A proline on one of the target's helices sits within the site this minibinder addresses, with serine, alanine and leucine side chains close by and charged residues around the rim. The target is a MarR family winged helix-turn-helix transcriptional regulator from Alphaproteobacteria, and the binder has 78 residues. All structures and binding effects described here come from prediction, not measurement.

Target sequence: MFLQMSSNPKPGTAQSHGLHCAASSDQPDFDHGLLNELTGFSIKLTWLHGRELLRQGFGDTDITPHRFSMLEVISRNPGLRQARLAAALALSHPATSLAINFWEERDCVERRTISGDRRSFGIFTTRRGEETLQRLRGIVRNADSALTTELTGPEITELRRLLKKIHSRRAR

Starting binder: SVAAVLAQFDDDDLDEILIGLIDLFRRHRERSGDPDPGDGDAALERFMVDVFVRRFGYSRETARAITRLLMRELERRR

Predicted structure:
């Protein structure tokens, strides 16, 4: 089973048999009131849309956004230890350990000694891991492009700039 | 305490752990020659508890509590 958060029932998922039990064409319109004025609500809706596009792109695989992020981070930072990787991904120790195991079982990452210390292991991508990552990068890029299909190039550039402005200030 | 440990697992953690344990369980059963255990969910629960205790060092009480959360999440996906 794809352990897909996007496949879990969510408010507004189609085919719900709520009070209306209606066909999709007769579903009531909702007045979201103040929510339509909140940038945070729009960001949440956009994120939910992007998550579904990514789920569709990964398909029935066991690859999750976190597992992709892990492979990317390892590729860009060869030799990271598990604790540092867990911090970088904001995941617990069990979640991190199991995600590393997922990639190890597929020959996409390996552990190697660092600086001659036989007890100190860093995590590295393999050649297969890099090839896999390139395919996954394509999937992720396509999902991101699909997310912004209704925007022009200048709008996409401005949107990214504005979102970074919000995120960078919070991170400081 | 059990409650303190459970508070450390957000939805993303539970998802990644559930996916990883199901995959690990499947591979374990295939290697042991028992691909259809008959009492599927009960066997999975026992496996999860054992992994949390042996691999991750939790008390058995805590491992059972984490496993209960994971089984609820699995039921939601069905």
């Amino acid at each position: 089973m794809f352990l897909q958060m996007s496949s879990n029932p969510k408010p507004g998922t189609a085919q719900s048999h709520g009070l209306h039990c209606a066909a999709s064409s007769d579903q009531p319109d909702f007045d979201h009131g103040l929510l339509n004025e909140l940038t945070g609500f729009s960001i949440k809706l956009t994120w939910l849309h992007g998550r579904e596009l990514l789920r569709q792109g990964f398909g029935d695989t066991d690859i999750t956004p976190h597992r992709f992020s892990m492979l990317e981070v390892i590729s860009r930072n060869p030799g990271l230890r598990q604790a540092r990787l867990a911090a970088a991904l904001a995941l617990s120790h069990p979640a991190t350990s199991l995600a590393i195991n997922f990639w190890e079982e597929r020959d996409c990452v390996e552990r190697r000694t660092i600086s001659g210390d036989r007890r100190s292991f860093g995590i590295f991508t393999t050649r297969r891991g890099e090839e896999t990552l390139q395919r996954l990068r394509g999937i992720v890029r396509n999902a991101d492009s699909a997310l912004t299909t209704e925007l022009t190039g200048p709008e996409i550039t401005e949107l990214r700039r504005l979102l970074k402005k919000i995120h960078s200030r919070r991170a400081r | 305490s059990v409650a303190a440990v459970l508070a450390q697992f957000d939805d993303d953690d539970l998802d990644e752990i559930l996916i990883g344990l199901i995959d690990l369980f499947r591979r374990h059963r295939e290697r042991s020659g028992d691909p259809d255990p008959g009492d599927g969910d009960a066997a999975l629960e026992r496996f999860m508890v054992d992994v949390f205790v042996r691999r991750f060092g939790y008390s058995r009480e805590t491992a059972r509590a984490i496993t209960r959360l994971l089984m609820r999440e699995l039921e939601r996906r069905r």

The binder's second helix runs along the site, while Phe9, Phe56 and Tyr58 gather around that proline, target Pro94. Residues belong to the binder unless marked as the target's. Each candidate is built on the template, the best design so far, and compared with it.

## Candidate 1: positions 12, 18 and 52

The mutations are aspartate 12 to glutamate, leucine 18 to arginine and phenylalanine 52 to tyrosine. Asp12 rests against target His66 and hydrogen bonds to it, Leu18 has no lasting target contact, and Phe52 grazes target Pro94. The variant is predicted to bind far less tightly than the template and is set aside.

The binder shifts. Glu12 leaves target His66 for target Trp47 and a salt bridge with target Arg51, Tyr52 leans on target Pro94, and Arg55 loses its hydrogen bond to target Ser97. Arg18 makes no steady contact, though its charge could disturb the binder's own packing. No single mutation can be blamed.

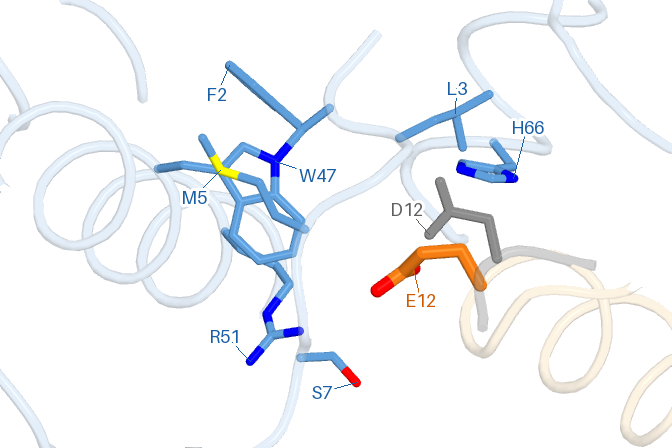
Aspartate 12 to glutamate near target Trp47, Arg51 and His66, with the old side chain gray, the new one orange and target residues blue. In every panel, a dashed line is a polar contact in that particular model; the description keeps to bonds found in a majority of the models.

## Candidate 2: positions 9, 20 and 56

This candidate changes phenylalanine 9 to tryptophan, glycine 20 to leucine and phenylalanine 56 to leucine. Phe9 lies against target Ser92 and Pro94, Gly20 skims target Arg67 and Leu98, and Phe56 covers target His93, Pro94, Ser97 and Leu98. Predicted affinity falls steeply, and the template stays.

No reliable binding arrangement emerges. Added bulk at 9 or 20, or the missing ring at 56, could each spoil the fit.

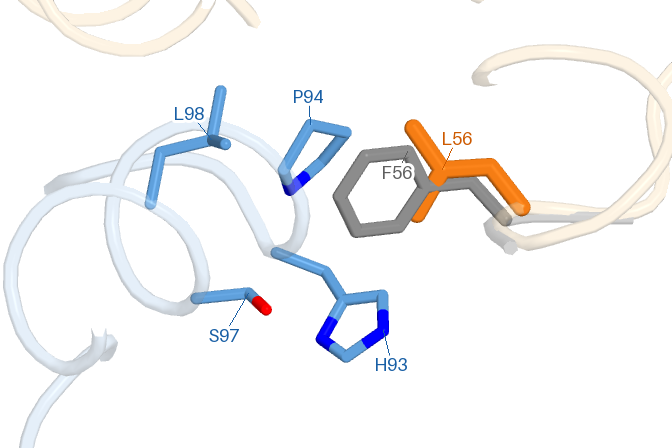
Phenylalanine 56 to leucine, overlaid on the template's pose beside target His93, Pro94, Ser97 and Leu98.

## Candidate 3: positions 2, 11 and 16

The mutations are valine 2 to proline, aspartate 11 to glutamate and glutamate 16 to valine. Val2 and Asp11 have no lasting target contact. Glu16 lies against target Thr64 and His66, with a hydrogen bond to the threonine and a salt bridge to target Arg67. Introducing all three is predicted to raise binding, and this candidate becomes the template.

Val16 nestles against target His66 and Ala95, and farther along the helix Arg27 settles against target Glu105. Pro2 and Glu11 remain out of steady contact. A compact nonpolar group may suit position 16 better than a charge that must shed water to bind, but the three mutations are not tested separately.

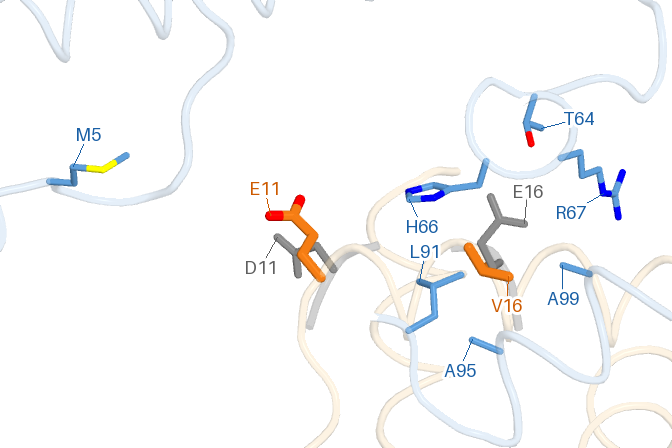
Glutamate 16 to valine and aspartate 11 to glutamate, with target Thr64, His66, Arg67 and Ala95.

## Candidate 4: position 12

Aspartate 12 to asparagine alters a side chain that rests on target His66. The variant is predicted to bind less tightly than the template and is dropped.

Asn12 only brushes target Gln4, His66 and Leu91. Since the two side chains are nearly the same shape, the charge probably matters: a carboxylate can pair with histidine and is also favorable near the start of a helix, where this one sits.

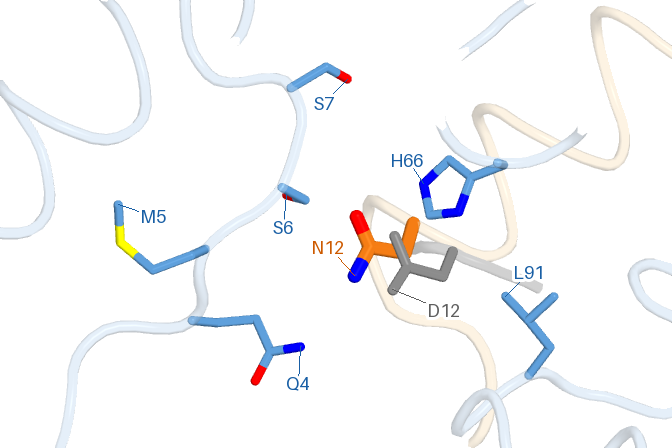
Aspartate 12 to asparagine, with target Gln4, His66 and Leu91.

## Candidate 5: position 27

Arginine 27 to lysine replaces a residue that lies against target Glu105 and near the like charge of target Arg106. Predicted affinity stays about level, and the template keeps Arg27.

Lys27 touches target Glu105 only lightly and is no longer close to target Arg106. The lost contact and eased repulsion may offset each other.

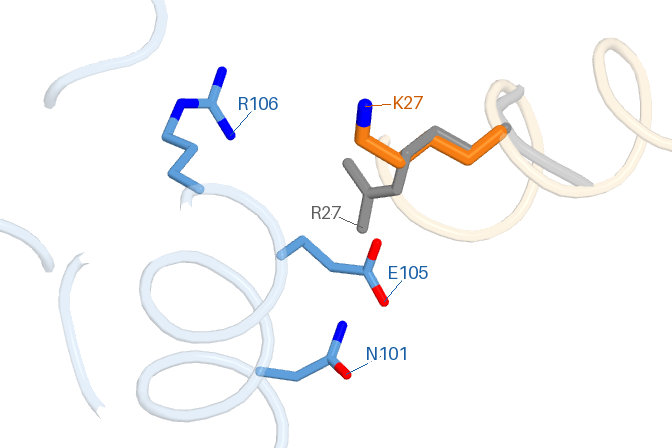
Arginine 27 to lysine, with target Asn101, Glu105 and Arg106.

## Candidate 6: position 12

Aspartate 12 to proline changes the residue against target His66. Introducing it is predicted to lower binding sharply, so Asp12 stays.

Pro12 scarcely reaches target His66, and Phe9 loses its contact with target Pro94 while Phe52 gains one. Besides removing the charge, proline constrains the backbone, which may displace the preceding loop and Phe9 with it.

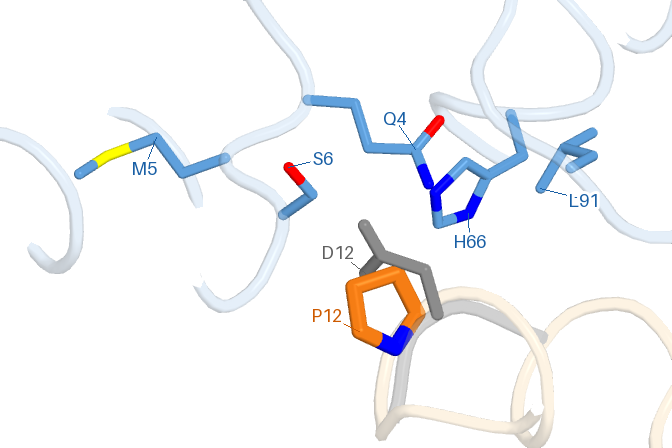
Aspartate 12 to proline, with target His66 and Leu91.

## Candidate 7: position 56

Phenylalanine 56 to arginine replaces the third-helix ring that covers target His93, Pro94 and Ser97. The variant is predicted to bind much less tightly than the template and is not kept.

The complex cannot be modelled with confidence. An aromatic face packs well against proline, whereas a flexible, charged arginine is costly to bury. A need for the ring would also fit the result with leucine in candidate 2, although other mutations are present there.

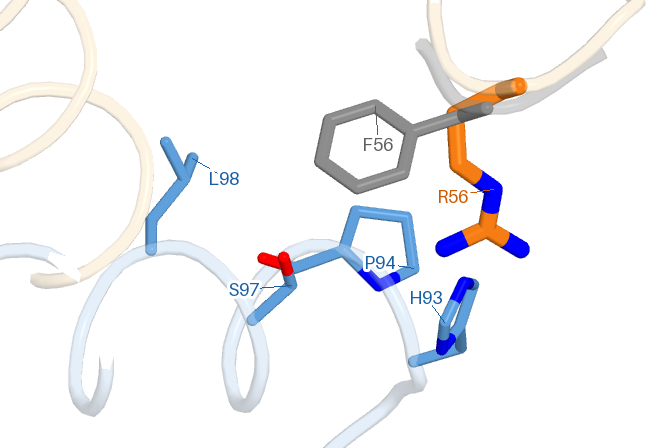
Phenylalanine 56 to arginine, overlaid on the template's pose beside target His93, Pro94, Ser97 and Leu98.

## Candidate 8: position 12

Aspartate 12 to leucine puts a nonpolar side chain where the carboxylate meets target His66. Predicted affinity falls, and the template is unchanged.

Leu12 lies against target Leu91 instead. This hydrophobic contact apparently does not repay the loss of aspartate beside the histidine, in keeping with the asparagine and proline results.

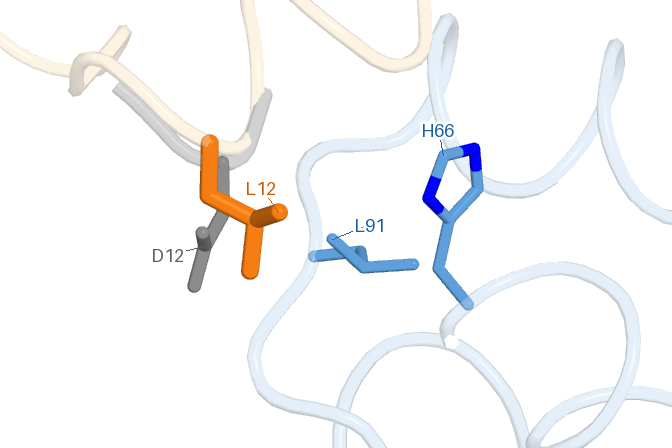
Aspartate 12 to leucine, with target His66 and Leu91.

## Candidate 9: positions 13, 24 and 55

The mutations are aspartate 13 to methionine, leucine 24 to asparagine and arginine 55 to tryptophan. Asp13 sits against target Ser92 and hydrogen bonds to both its side chain and its backbone. Leu24 grazes target Leu98 and Asn101, and Arg55 grazes target Ser97 and Asn101. Introducing the three is predicted to lower binding greatly, and none is carried forward.

The binder has no dependable placement. Methionine cannot reproduce the hydrogen bonds of Asp13, which is one plausible cause, but the other mutations may contribute.

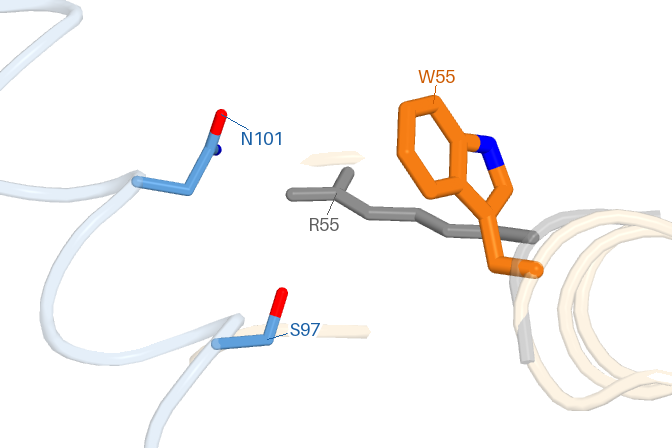
Arginine 55 to tryptophan, overlaid on the template's pose beside target Ser97 and Asn101.

## Candidate 10: position 13

Aspartate 13 to phenylalanine changes only the hydrogen-bonding partner of target Ser92. The variant is predicted to bind far less tightly than the template, which keeps Asp13.

Again the modelled complex is uncertain. Phenylalanine, like methionine, brings nonpolar bulk to a serine's hydroxyl and backbone, so this spot likely needs a small hydrogen-bond acceptor.

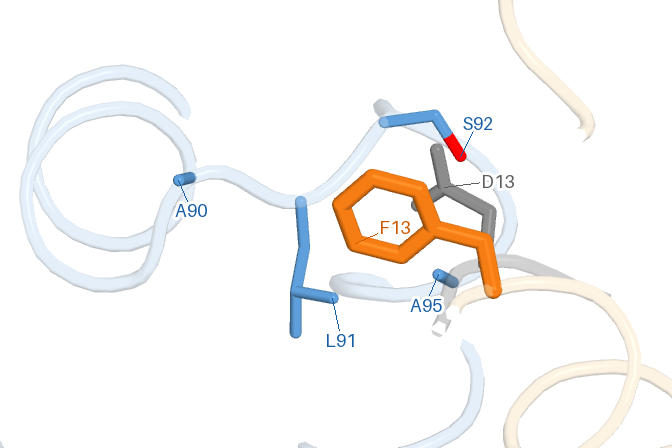
Aspartate 13 to phenylalanine, overlaid on the template's pose beside target Leu91, Ser92 and Ala95.

## Candidate 11: position 17

Isoleucine 17 to phenylalanine enlarges a side chain seated among target Pro94, Ala95 and Leu98. Predicted affinity drops steeply, and Ile17 stays.

No trustworthy pose results. Both residues are hydrophobic, so shape is the likely problem: a long, rigid ring may not fit the space that isoleucine fills.

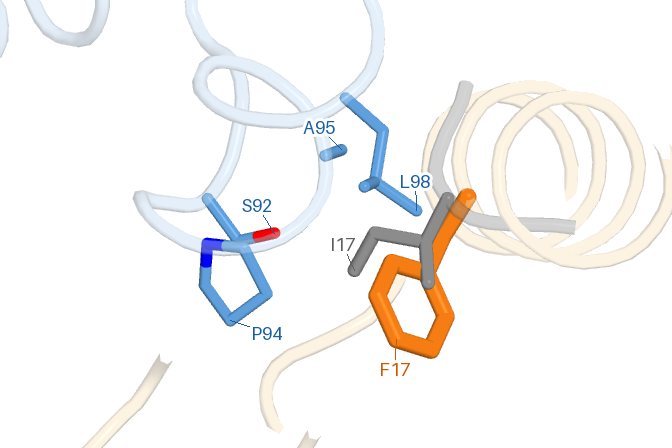
Isoleucine 17 to phenylalanine, with target Ser92, Pro94, Ala95 and Leu98.

## Candidate 12: position 55

Arginine 55 to leucine replaces a residue in only glancing contact with target Ser97 and Asn101. Introducing it is predicted to lower binding severely, and the mutation is dropped.

The binder cannot be placed reliably, which such light contacts do not explain. Arginine may support the binder's own structure or suit these polar surroundings, and either would also fit the tryptophan in candidate 9.

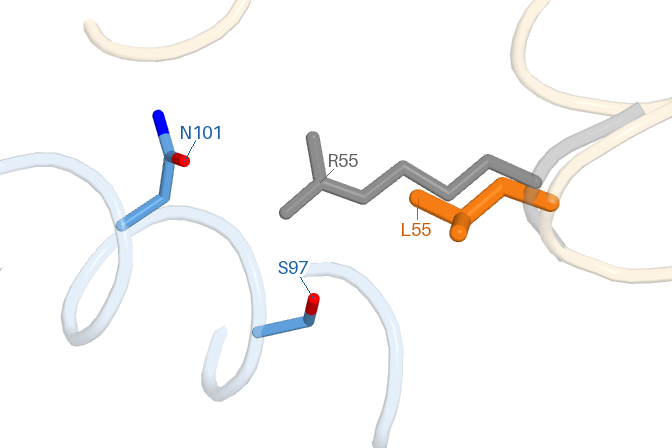
Arginine 55 to leucine, overlaid on the template's pose beside target Ser97 and Asn101.

## Candidate 13: positions 12, 19 and 24

This candidate combines aspartate 12 to tryptophan, isoleucine 19 to lysine and leucine 24 to phenylalanine. Asp12 rests on target His66, Ile19 skims target Thr64 and Arg67, and Leu24 skims target Leu98 and Asn101. The variant is predicted to bind less tightly than the template and is set aside.

Trp12 lies against target Trp47 and His66, the backbone of Lys19 hydrogen bonds to target Arg67, and Asp23 meets target Phe102. Phe24 stays as peripheral as the leucine. Losing Asp12 may outweigh the new contacts, though its share cannot be separated.

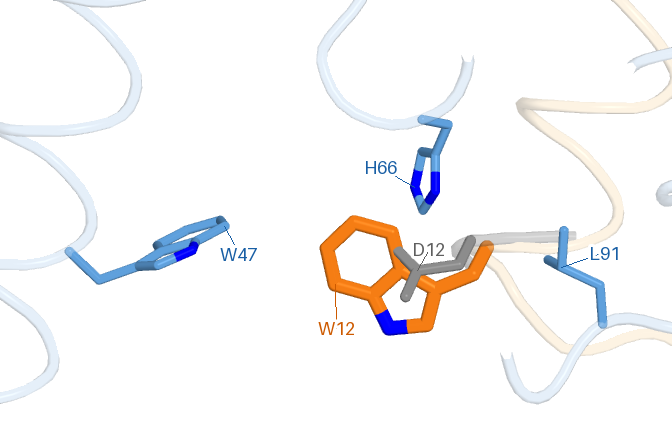
Aspartate 12 to tryptophan, with target Trp47, His66 and Leu91.

## Candidate 14: position 16

Valine 16 to tyrosine enlarges the residue lying against target His66 and Ala95. Predicted affinity falls, so Val16 stays.

Tyr16 still meets target His66 but trades target Ala95 for target Leu91, and Asp12 loses its contact with the histidine. Arg55 also comes near the like charge of target Arg111. The ring seems to crowd its neighbor. Taken with the original glutamate, this suggests that position 16 prefers something small and nonpolar.

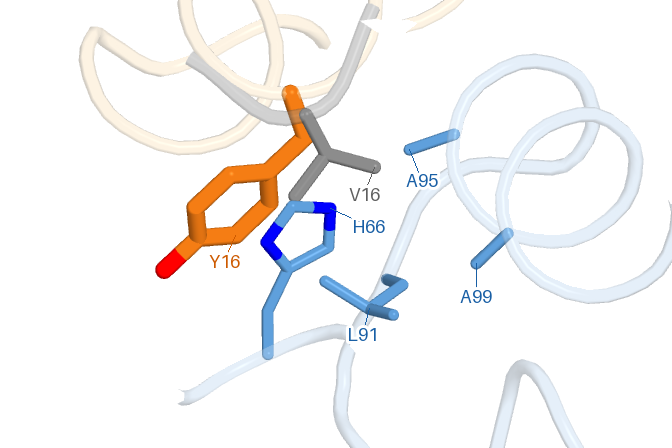
Valine 16 to tyrosine, with target His66, Leu91 and Ala95.

## Candidate 15: position 19

Isoleucine 19 to leucine rearranges a side chain that lightly touches target Thr64 and Arg67. Introducing it is predicted to raise binding, and this candidate becomes the template.

The backbone of Leu19 hydrogen bonds to target Arg67, and Asp23 comes against target Phe102. Both contacts also appear with Lys19, so removing isoleucine's branch next to the backbone may let the helix seat better. Here that change comes without the mutations at 12 and 24 that accompany the lysine.

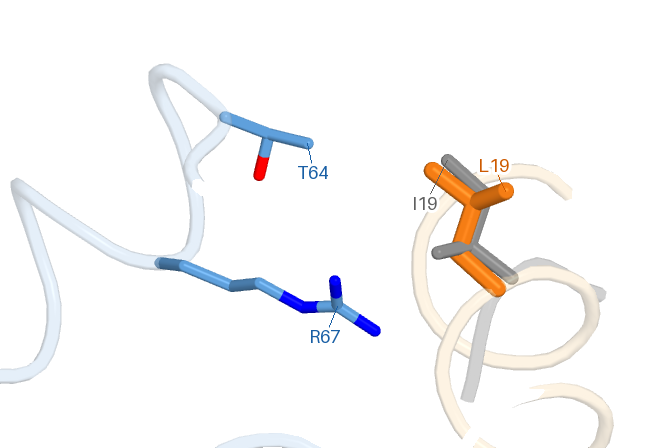
Isoleucine 19 to leucine, with target Thr64 and Arg67.

## Candidate 16: position 26

Arginine 26 to lysine changes a residue that forms a salt bridge with target Asp62 and lies near target Arg106. The variant is predicted to bind about as tightly as the template, which keeps Arg26.

Lys26 has no lasting target contact. An attraction and a repulsion disappear together and may roughly cancel.

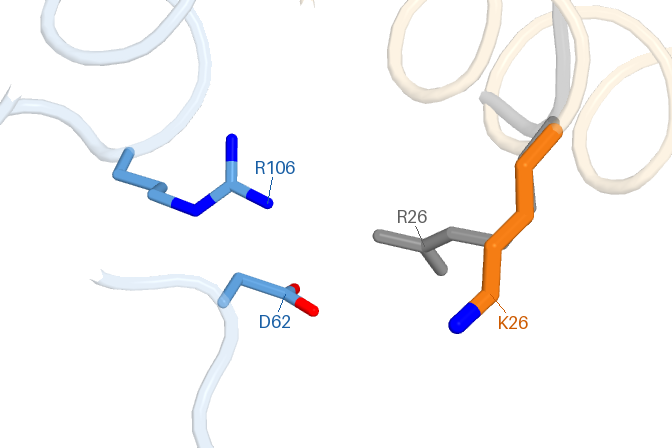
Arginine 26 to lysine, with target Asp62 and Arg106.

## Candidate 17: position 20

Glycine 20 to arginine adds a side chain where the second helix skims target Arg67 and Leu98. Predicted affinity falls sharply, and Gly20 stays.

No convincing complex forms. Glycine probably lets the helix approach closely, leaving no room for a large group. That would also fit the leucine in candidate 2, and arginine may additionally repel target Arg67.

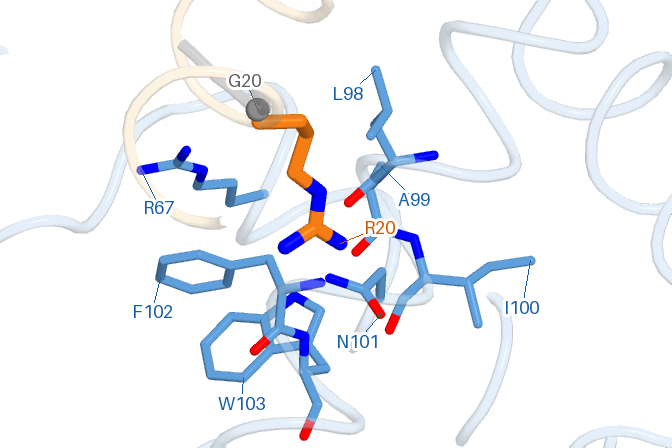
Glycine 20 to arginine, overlaid on the template's pose beside target Arg67, Leu98 and Phe102.

## The resulting design

The best design overall is candidate 15, which carries valine 2 to proline, aspartate 11 to glutamate, glutamate 16 to valine and isoleucine 19 to leucine. It is predicted to bind more tightly than the starting binder, and its interface is modelled with confidence.

Final binder: SPAAVLAQFDEDDLDVILLGLIDLFRRHRERSGDPDPGDGDAALERFMVDVFVRRFGYSRETARAITRLLMRELERRR

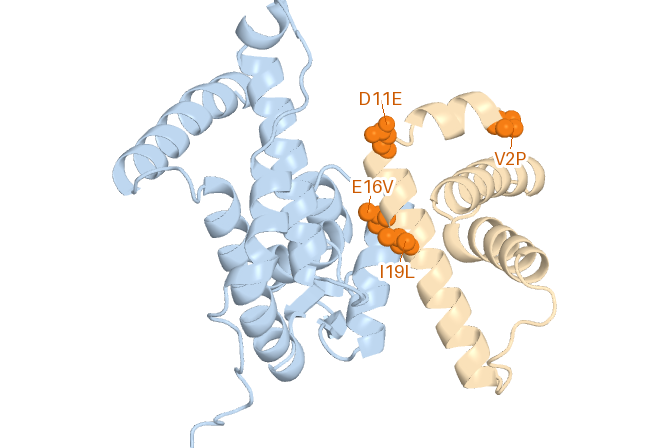
The whole final complex, with the target pale blue, the binder pale orange and side chains that differ from the start as orange spheres.

## What the target favors

The predictions favor a closely fitted nonpolar center around target Pro94, Ala95 and Leu98. It takes an aromatic ring at 56 and a branched aliphatic residue at 17, supported by Phe9, Leu21 and Tyr58. Position 20 is best left as glycine, and position 19 does better with leucine than isoleucine.

Near the start of the second helix, they favor aspartate at 13 for hydrogen bonds to target Ser92, aspartate at 12 against target His66, and a small nonpolar residue such as valine at 16. On the charged rim, Arg26 pairs with target Asp62, Arg27 and Arg31 with target Glu105, and Asp23 with target Arg106. Lysine at either 26 or 27 leaves predicted binding about level.

The changes to avoid are added bulk at 16, 17 or 20, a charge at 56, replacement of either aspartate at 12 and 13, and a hydrophobic residue in place of Arg55, however slight its contacts look.